# Reading an antibody interface with a bacterial glutaredoxin

The target is a glutaredoxin from Alphaproteobacteria, possibly one domain of a longer protein: MPEIEIYTQRGCPFCVRAVALLESKKVPFKEINAPRGTQEREDAIRRSGGSTTVPQVFVGDRCLGGCDDLMSLERQGKLDAALGLGEN

The starting binder is an antibody Fv: VH: QVQLVQSGAEVKKPGASVKVSCKASGYTFTKYLLHWVRQAPGQGLEWMGETISADVEPTYNEKFKGKATMTRDTSTSTAYMELSSLRSEDTAVYYCTIYLQDDDFPNYWGQGTLVTVSS VL: DIVMTQTPLSLSVTPGQPASISCRSSQSLLMSNGYDYLEWYLQKPGQSPKLLIYKDLSRFSGVPDRFSGSGSGTDFTLKISRVEAEDVGVYYCFQLGLFSSTFGQGTKLEIK

Modelled complex:
Amino acid sequence: MPEIEIYTQRGCPFCVRAVALLESKKVPFKEINAPRGTQEREDAIRRSGGSTTVPQVFVGDRCLGGCDDLMSLERQGKLDAALGLGEN
Amino acid sequence: QVQLVQSGAEVKKPGASVKVSCKASGYTFTKYLLHWVRQAPGQGLEWMGETISADVEPTYNEKFKGKATMTRDTSTSTAYMELSSLRSEDTAVYYCTIYLQDDDFPNYWGQGTLVTVSS
Amino acid sequence: DIVMTQTPLSLSVTPGQPASISCRSSQSLLMSNGYDYLEWYLQKPGQSPKLLIYKDLSRFSGVPDRFSGSGSGTDFTLKISRVEAEDVGVYYCFQLGLFSSTFGQGTKLEIK
């Protein structure tokens, strides 16, 4: 199962919501602190194909996007599959 | 500078509808969540729901499903909330509010729109 | 839905004295990474609400350092170390949930 990673920064409401959504799925994930001006933020920008904001969520090399994208997937019933969870 | 400017006060009869607007400026309108909050006279704040983007259905507080309809017009950077089948208990000040994802995550509120429902 | 219960609902304080406002959630707000997310707002008379405390209970920019937030899980506290006249208004806790968000009832702070 590919590793799930989320790039975040402290004091970010959208990061909090995205992390809470991932936690509600009870999946293991790695939270990477990525404030502006860090290498971690530059990595998130590169891996997302140019998105400069956090959060950014990845499953292996696949970018799922930010908080808005995760919420959209959840509302469509597609987030579980995107995270590699069974049950479809 | 970020501003949320709401439409003016409304007086309505029971059974009517009203559409409150929230015009946003000073940030990328389509990038951030926008929330609606109400406050009945002398009462506390009550979260009504939020919009994410034009392509995603709004999230409503269950209490306001069927009562409130939230939309966005990206060409004018304006969010709307329509209240239907108005009753006297819908009398309240209605606010729009946003969070930005800049340095310290600033939070901005509209000035509020008083909707009065009376016979 | 998560219910947010504030105590007290009304508070009268002599200027210069401390004040403490409690907020209890019906469900734990603690995330697996050890963080809680809770907001505290102040609504001064005749004004829109303003954010005071957010995320890991950090003060919002421009908020005096006499305001602090503490707590975890289901129990949260807003403290004012020394109340000033400008602090009058109604204080609200707020939880931002995945699909539903909730304010507490509010706590009215007055100067005695």

The site spans the target's Gln9–Cys12 loop, the helix from Pro13 to Glu23, and a helical patch around Asp68 and Arg75. At the start, the light chain covers Arg10, Val16 and Ala20, while the heavy chain reaches Phe14 and forms salt bridges with Arg17, Arg36 and Arg75.

Binder residues carry H: or L: for the heavy or light chain, and target residues have no prefix; numbering runs sequentially along each chain. All structures and binding outcomes are computed, not measured. Each trial modifies the baseline, the best design so far, and is compared with it.

## Trial 1

What happens with tyrosine in place of H:Gln101, in CDR-H3?

Prediction: The swap is disfavored by the calculation. Glutamine rests against Phe14, whereas the tyrosine variant has no reliably placed complex. The ring may be too bulky here, but there are no dependable contacts to confirm that. Glutamine stays.

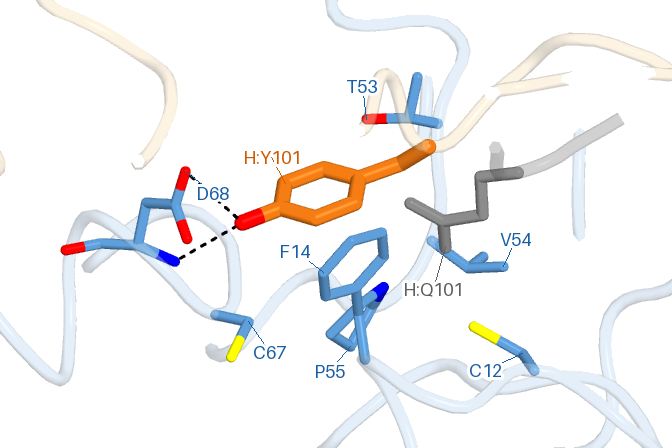
Tyrosine in place of H:Gln101 near Phe14, Thr53 and Val54, with the old side chain gray, the new one orange and target residues blue. Dashes in these pictures mark polar contacts in a single prediction; the description keeps to bonds found in a majority of the models.

## Trial 2

How does asparagine in place of H:Tyr99, also in CDR-H3, fare?

Prediction: Predicted affinity is essentially unchanged. Tyrosine only grazes Phe14, and the smaller asparagine packs against it. Elsewhere, L:Leu57 gains Arg10 and Gly11 while L:Tyr35 loses Arg10, so the shifts may cancel. The baseline stands.

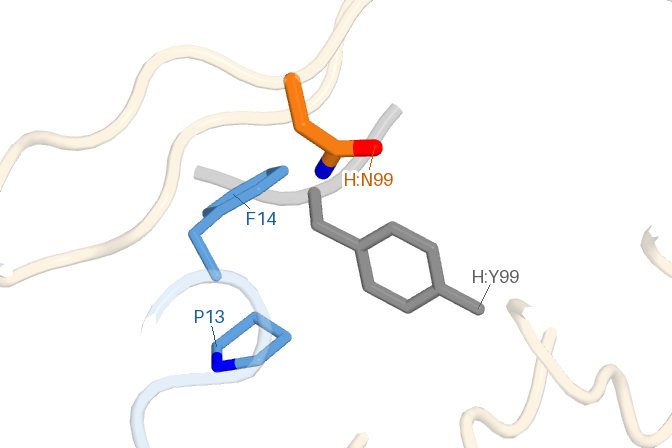
Asparagine in place of H:Tyr99, with Pro13 and Phe14.

## Trial 3

What does tryptophan in place of L:Tyr35, in CDR-L1, do?

Prediction: Predicted affinity rises sharply. Tyrosine lies against Arg10, and tryptophan covers Gln9 as well, suggesting that a broader aromatic face suits this loop. The heavy chain also adjusts: H:Lys31 gains a salt bridge to Asp68, and H:Glu57 meets Arg75 as H:Glu50, H:Val56 and H:Thr59 release it. This becomes the baseline.

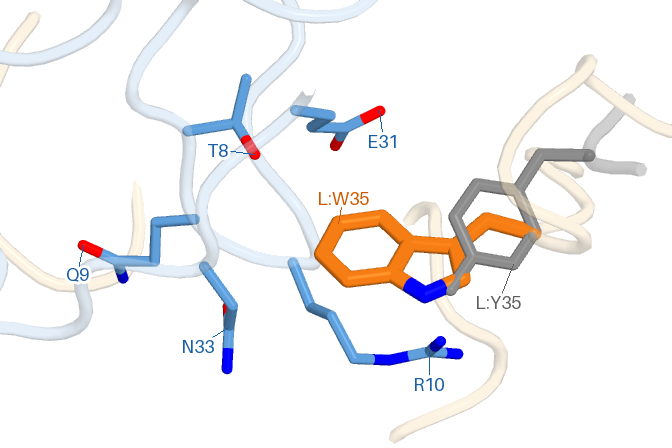
Tryptophan in place of L:Tyr35, with Thr8, Gln9 and Arg10.

## Trial 4

What follows from threonine in place of L:Lys55, in CDR-L2?

Prediction: The calculation disfavors it. Both side chains touch Gly11, so the local contact explains little. H:Tyr99 gains Phe14, but the H:Lys31–Asp68 salt bridge and the H:Glu57–Arg75 contact disappear, which may account for the decline. The swap is not kept.

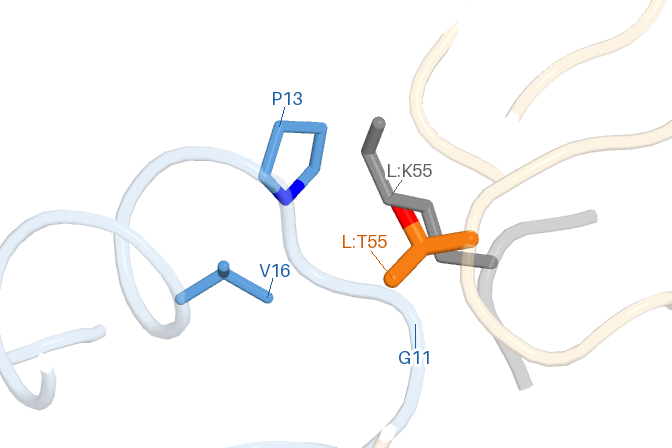
Threonine in place of L:Lys55, with Gly11, Pro13 and Val16.

## Trial 5

What about serine in place of both H:Gln101 and L:Trp35?

Prediction: Predicted affinity falls steeply. In this baseline, glutamine packs against Phe14 and Thr53 and hydrogen-bonds to the Val54 backbone; serine holds no lasting contact. The other serine just brushes Arg10, where tryptophan covers Gln9 and Arg10. The Asp68 salt bridge also goes. Both serines seem too short, though their shares of the loss are unknown. Neither is kept.

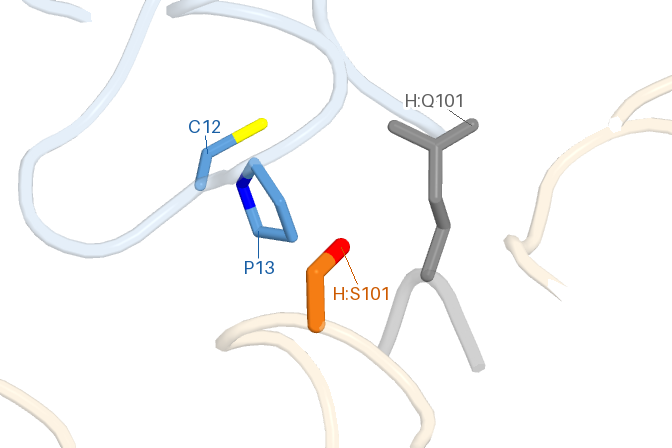
Serine in place of H:Gln101 near Cys12 and Pro13, with the old binder laid onto the new pose.

## Trial 6

What comes of proline in place of H:Gln101, leucine in place of L:Met31 and tyrosine in place of L:Phe60?

Prediction: The combination is favored. Leucine, in CDR-L1, extends methionine's coverage of Val16 and Val19 to Ala20 and Glu23, plausibly a closer fit to this largely nonpolar helix face. Proline keeps Phe14 but gives up Thr53 and the hydrogen bond. Neither aromatic at L:60 steadily touches the target. H:Lys31 adds a salt bridge to Asp69, and L:Trp35 reaches Thr8. No swap can be credited alone, and all three enter the baseline.

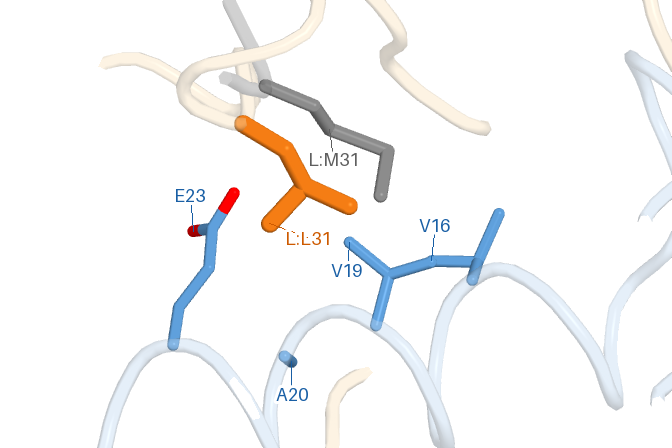
Leucine in place of L:Met31, with Val16, Val19, Ala20 and Glu23.

## Trial 7

What happens with methionine in place of L:Leu31 and tyrosine in place of L:Trp35?

Prediction: Predicted affinity falls. Methionine holds Val19 and Ala20 but loses Val16 and Glu23. Tryptophan by now spans Thr8, Gln9, Arg10, Cys15, Val16 and Glu31, while tyrosine reaches only Arg10. Its hydrogen bond there apparently cannot make up for the lost packing. The baseline holds.

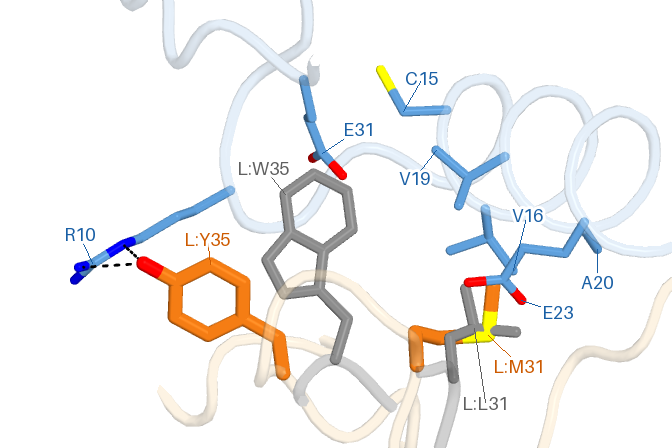
Tyrosine in place of L:Trp35 and methionine in place of L:Leu31, with Arg10, Val16, Val19 and Ala20.

## Trial 8

How do threonine in place of H:Ile52, glutamate in place of H:Asp55 and arginine in place of L:Tyr37 fare?

Prediction: The calculation shows no clear preference. In CDR-H2, threonine loosens isoleucine's contact with Asp68, and glutamate loses aspartate's faint touch on Ser72. In CDR-L1, arginine retains Val16 but not tyrosine's Gly11 and Pro13. H:Phe105 gains Gly11 and Val54, and H:Pro101 gains Thr53, perhaps offsetting the loss of H:Lys31's salt bridges. Nothing is carried forward.

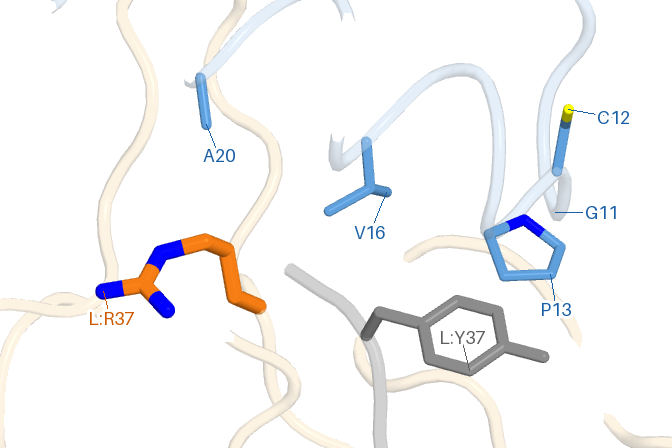
Arginine in place of L:Tyr37, with Gly11, Pro13 and Val16.

## Trial 9

What is the effect of lysine in place of L:Tyr37 and leucine in place of L:Gly97?

Prediction: This pair is disfavored. Lysine keeps only Val16 from tyrosine's footprint. Glycine, in CDR-L3, hydrogen-bonds to Arg17 through its backbone, whereas leucine hardly meets that residue. A side chain here may disturb the backbone geometry the bond needs, although this trial cannot separate the swaps. Both are dropped.

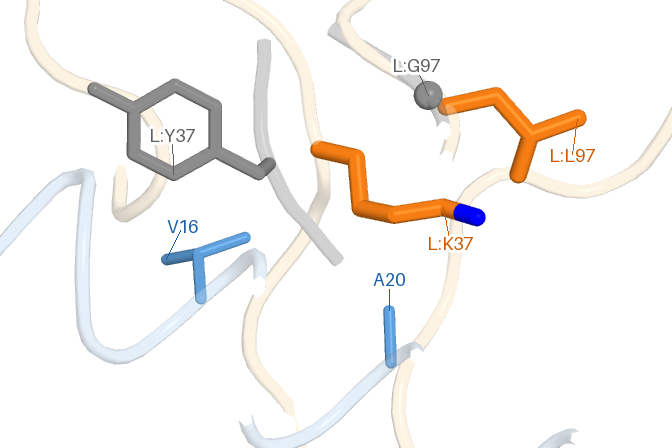
Lysine in place of L:Tyr37 and leucine in place of L:Gly97 near Val16 and Ala20, with the old binder laid onto the new pose.

## Trial 10

What follows from aspartate in place of H:Pro101, tyrosine in place of L:Trp35 and serine in place of L:Leu96?

Prediction: The calculation strongly disfavors the set, and the complex cannot be placed with confidence. In the baseline, proline meets Phe14, leucine meets Pro13, and tryptophan covers the patch around Arg10. Making all three more polar may remove too much nonpolar packing, but no single cause can be identified. The baseline remains.

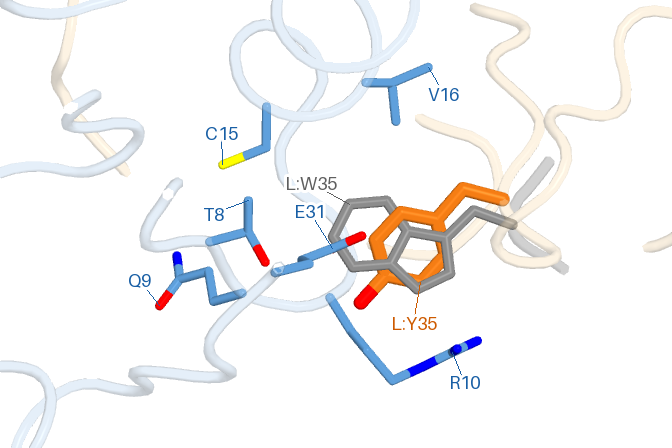
Tyrosine in place of L:Trp35, with Thr8, Gln9, Arg10 and Val16.

## Trial 11

What about arginine in place of L:Tyr37 together with threonine in place of L:Lys55?

Prediction: Predicted affinity rises. Arginine gives up Gly11 and Pro13 but keeps Val16, and threonine meets Val16 where lysine touches Gly11. As in trial 8, H:Phe105 gains Gly11 and Val54 and H:Pro101 gains Thr53, but now H:Lys31's salt bridges survive. Replacing tyrosine may let CDR-H3 settle closer. Threonine alone is disfavored in trial 4, so its effect seems to depend on its surroundings. Both swaps join the baseline.

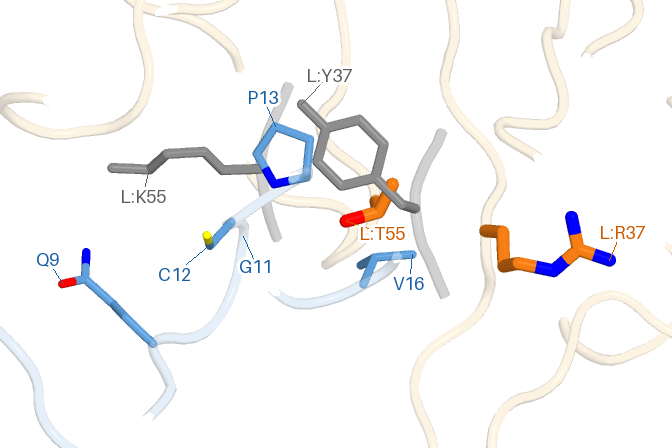
Arginine in place of L:Tyr37 and threonine in place of L:Lys55, with Gly11, Pro13 and Val16.

## Trial 12

How does serine in place of L:Arg37 compare?

Prediction: Predicted affinity stays about level. Arginine packs against Val16, which serine scarcely reaches. This suggests that neither the positive charge nor that contact contributes much here. Arginine stays in the baseline.

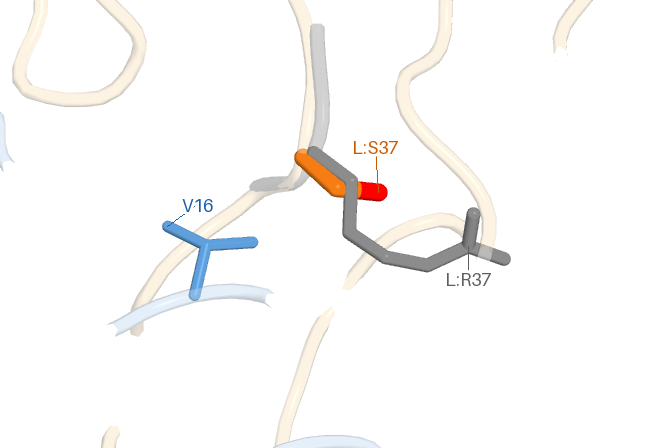
Serine in place of L:Arg37, with Val16.

## Trial 13

What comes of tryptophan in place of H:His35, asparagine in place of H:Asp55 and lysine in place of L:Tyr54?

Prediction: The set is favored by the calculation. Neither heavy-chain position holds the target before or after, and the framework lysine only skims Gly11, as tyrosine does. A backbone hydrogen bond appears between L:Asp56 and Arg10. The benefit may be indirect, since the swapped residues' own contacts do not explain it. All three are carried forward.

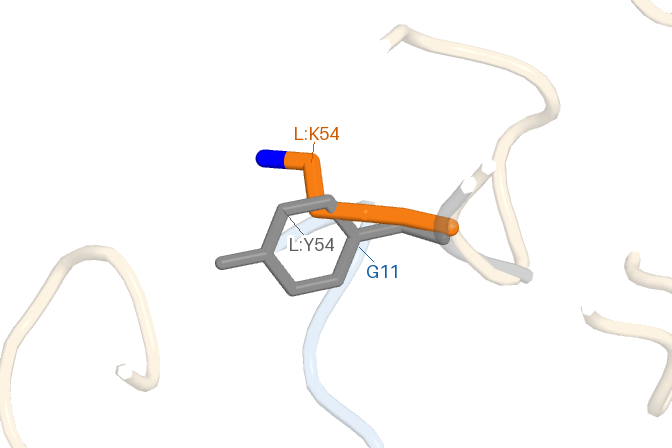
Lysine in place of L:Tyr54, with Gly11.

## Trial 14

What happens with glutamine in place of H:Leu100 and methionine in place of L:Phe99?

Prediction: Predicted affinity hardly moves. Glutamine, like leucine, only grazes Phe14. Methionine, in CDR-L3, loses phenylalanine's contact with Met71, and the L:Asp56–Arg10 hydrogen bond goes too. These losses seem tolerable, which cautions against crediting that bond for trial 13. The baseline is unchanged.

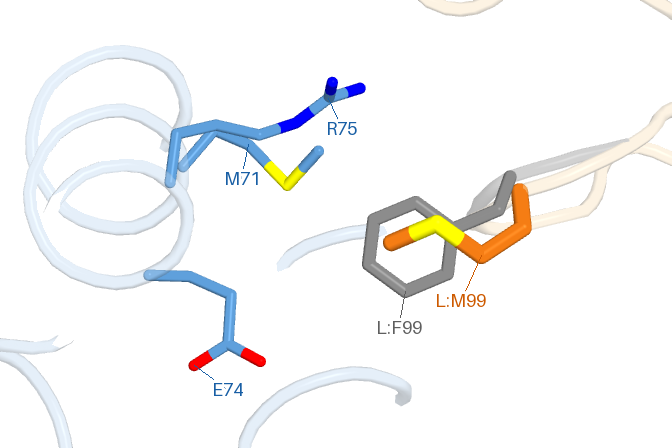
Methionine in place of L:Phe99, with Met71, Glu74 and Arg75.

## Trial 15

How do phenylalanine in place of H:Ile52, tyrosine in place of H:Leu100 and valine in place of H:Pro101 fare?

Prediction: Predicted affinity falls. Phenylalanine keeps isoleucine's contacts with Asp68 and Met71, tyrosine packs against Pro13 where leucine brushes Phe14, and valine holds Phe14 but loses Thr53. H:Lys31 loses its salt bridges to Asp68 and Asp69, which may outweigh gains such as an H:Asp102–Arg36 salt bridge. None of the swaps is kept.

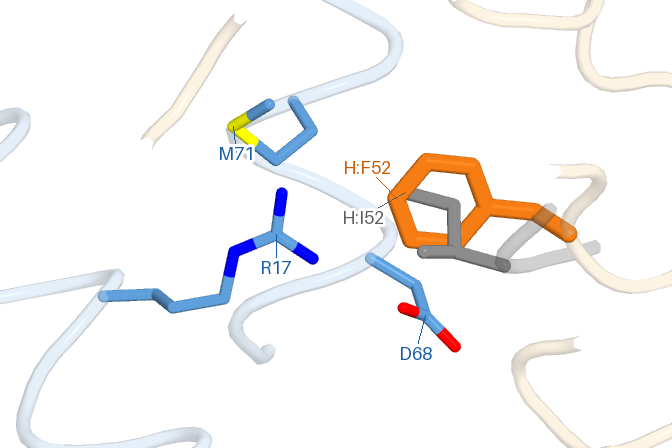
Phenylalanine in place of H:Ile52, with Arg17, Asp68 and Met71.

## Trial 16

What is the effect of histidine in place of H:Leu100 and serine in place of L:Thr55?

Prediction: The calculation is roughly neutral. Histidine touches Phe14 as lightly as leucine does. Serine trades threonine's packing on Val16 for faint contacts with Gly11 and Val16, and H:Pro101 loses Thr53. These contacts appear to matter little, and the baseline stands.

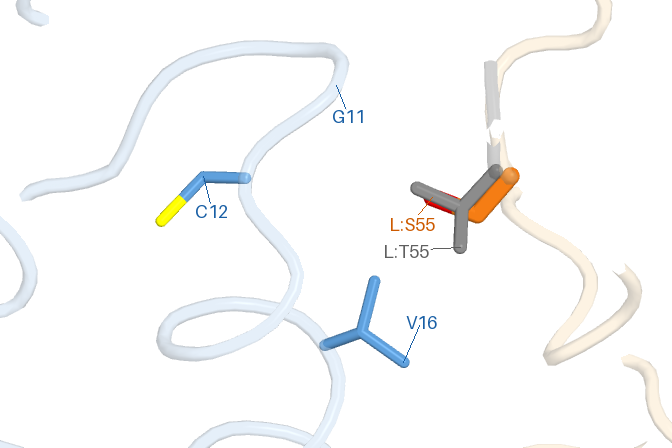
Serine in place of L:Thr55, with Gly11, Cys12 and Val16.

## What this target wants

The overall best design comes from trial 13: VH: QVQLVQSGAEVKKPGASVKVSCKASGYTFTKYLLWWVRQAPGQGLEWMGETISANVEPTYNEKFKGKATMTRDTSTSTAYMELSSLRSEDTAVYYCTIYLPDDDFPNYWGQGTLVTVSS VL: DIVMTQTPLSLSVTPGQPASISCRSSQSLLLSNGWDRLEWYLQKPGQSPKLLIKTDLSRYSGVPDRFSGSGSGTDFTLKISRVEAEDVGVYYCFQLGLFSSTFGQGTKLEIK

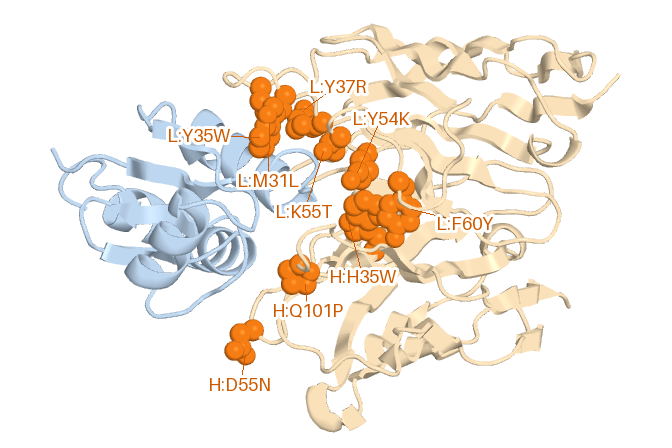
The final complex, with the target pale blue, the binder pale orange and side chains that differ from the start as orange spheres.

This design has a confidently modelled interface and much higher predicted affinity than the start. It carries H:Trp35, H:Asn55, H:Pro101, L:Leu31, L:Trp35, L:Arg37, L:Lys54, L:Thr55 and L:Tyr60.

The predictions most clearly favor a broad aromatic side chain over the target's Thr8–Arg10 stretch: L:Trp35 is the only swap that gives a gain alone. With less direct evidence, they favor nonpolar packing from L:Leu31 along the Val16–Ala20 helix face, and compact H:Pro101 against Phe14. The unchanged H:Phe105 covers the neighboring Gly11–Phe14 stretch.

The favored models also pair charges, with H:Lys31 at Asp68 and Asp69, H:Glu50 at Arg17 and H:Asp103 at Arg36. L:Gly97 holds Arg17 through its backbone, while L:Ser32 and L:Asn33 hydrogen-bond to Glu23 and Glu31. L:37 and H:100 appear more tolerant, and L:55 depends on context.

The predictions argue against a smaller residue at L:35 and tyrosine at H:101. More tentatively, they discourage leucine at L:97, serine or aspartate at H:101, and swaps that pull H:Lys31 from the acidic patch.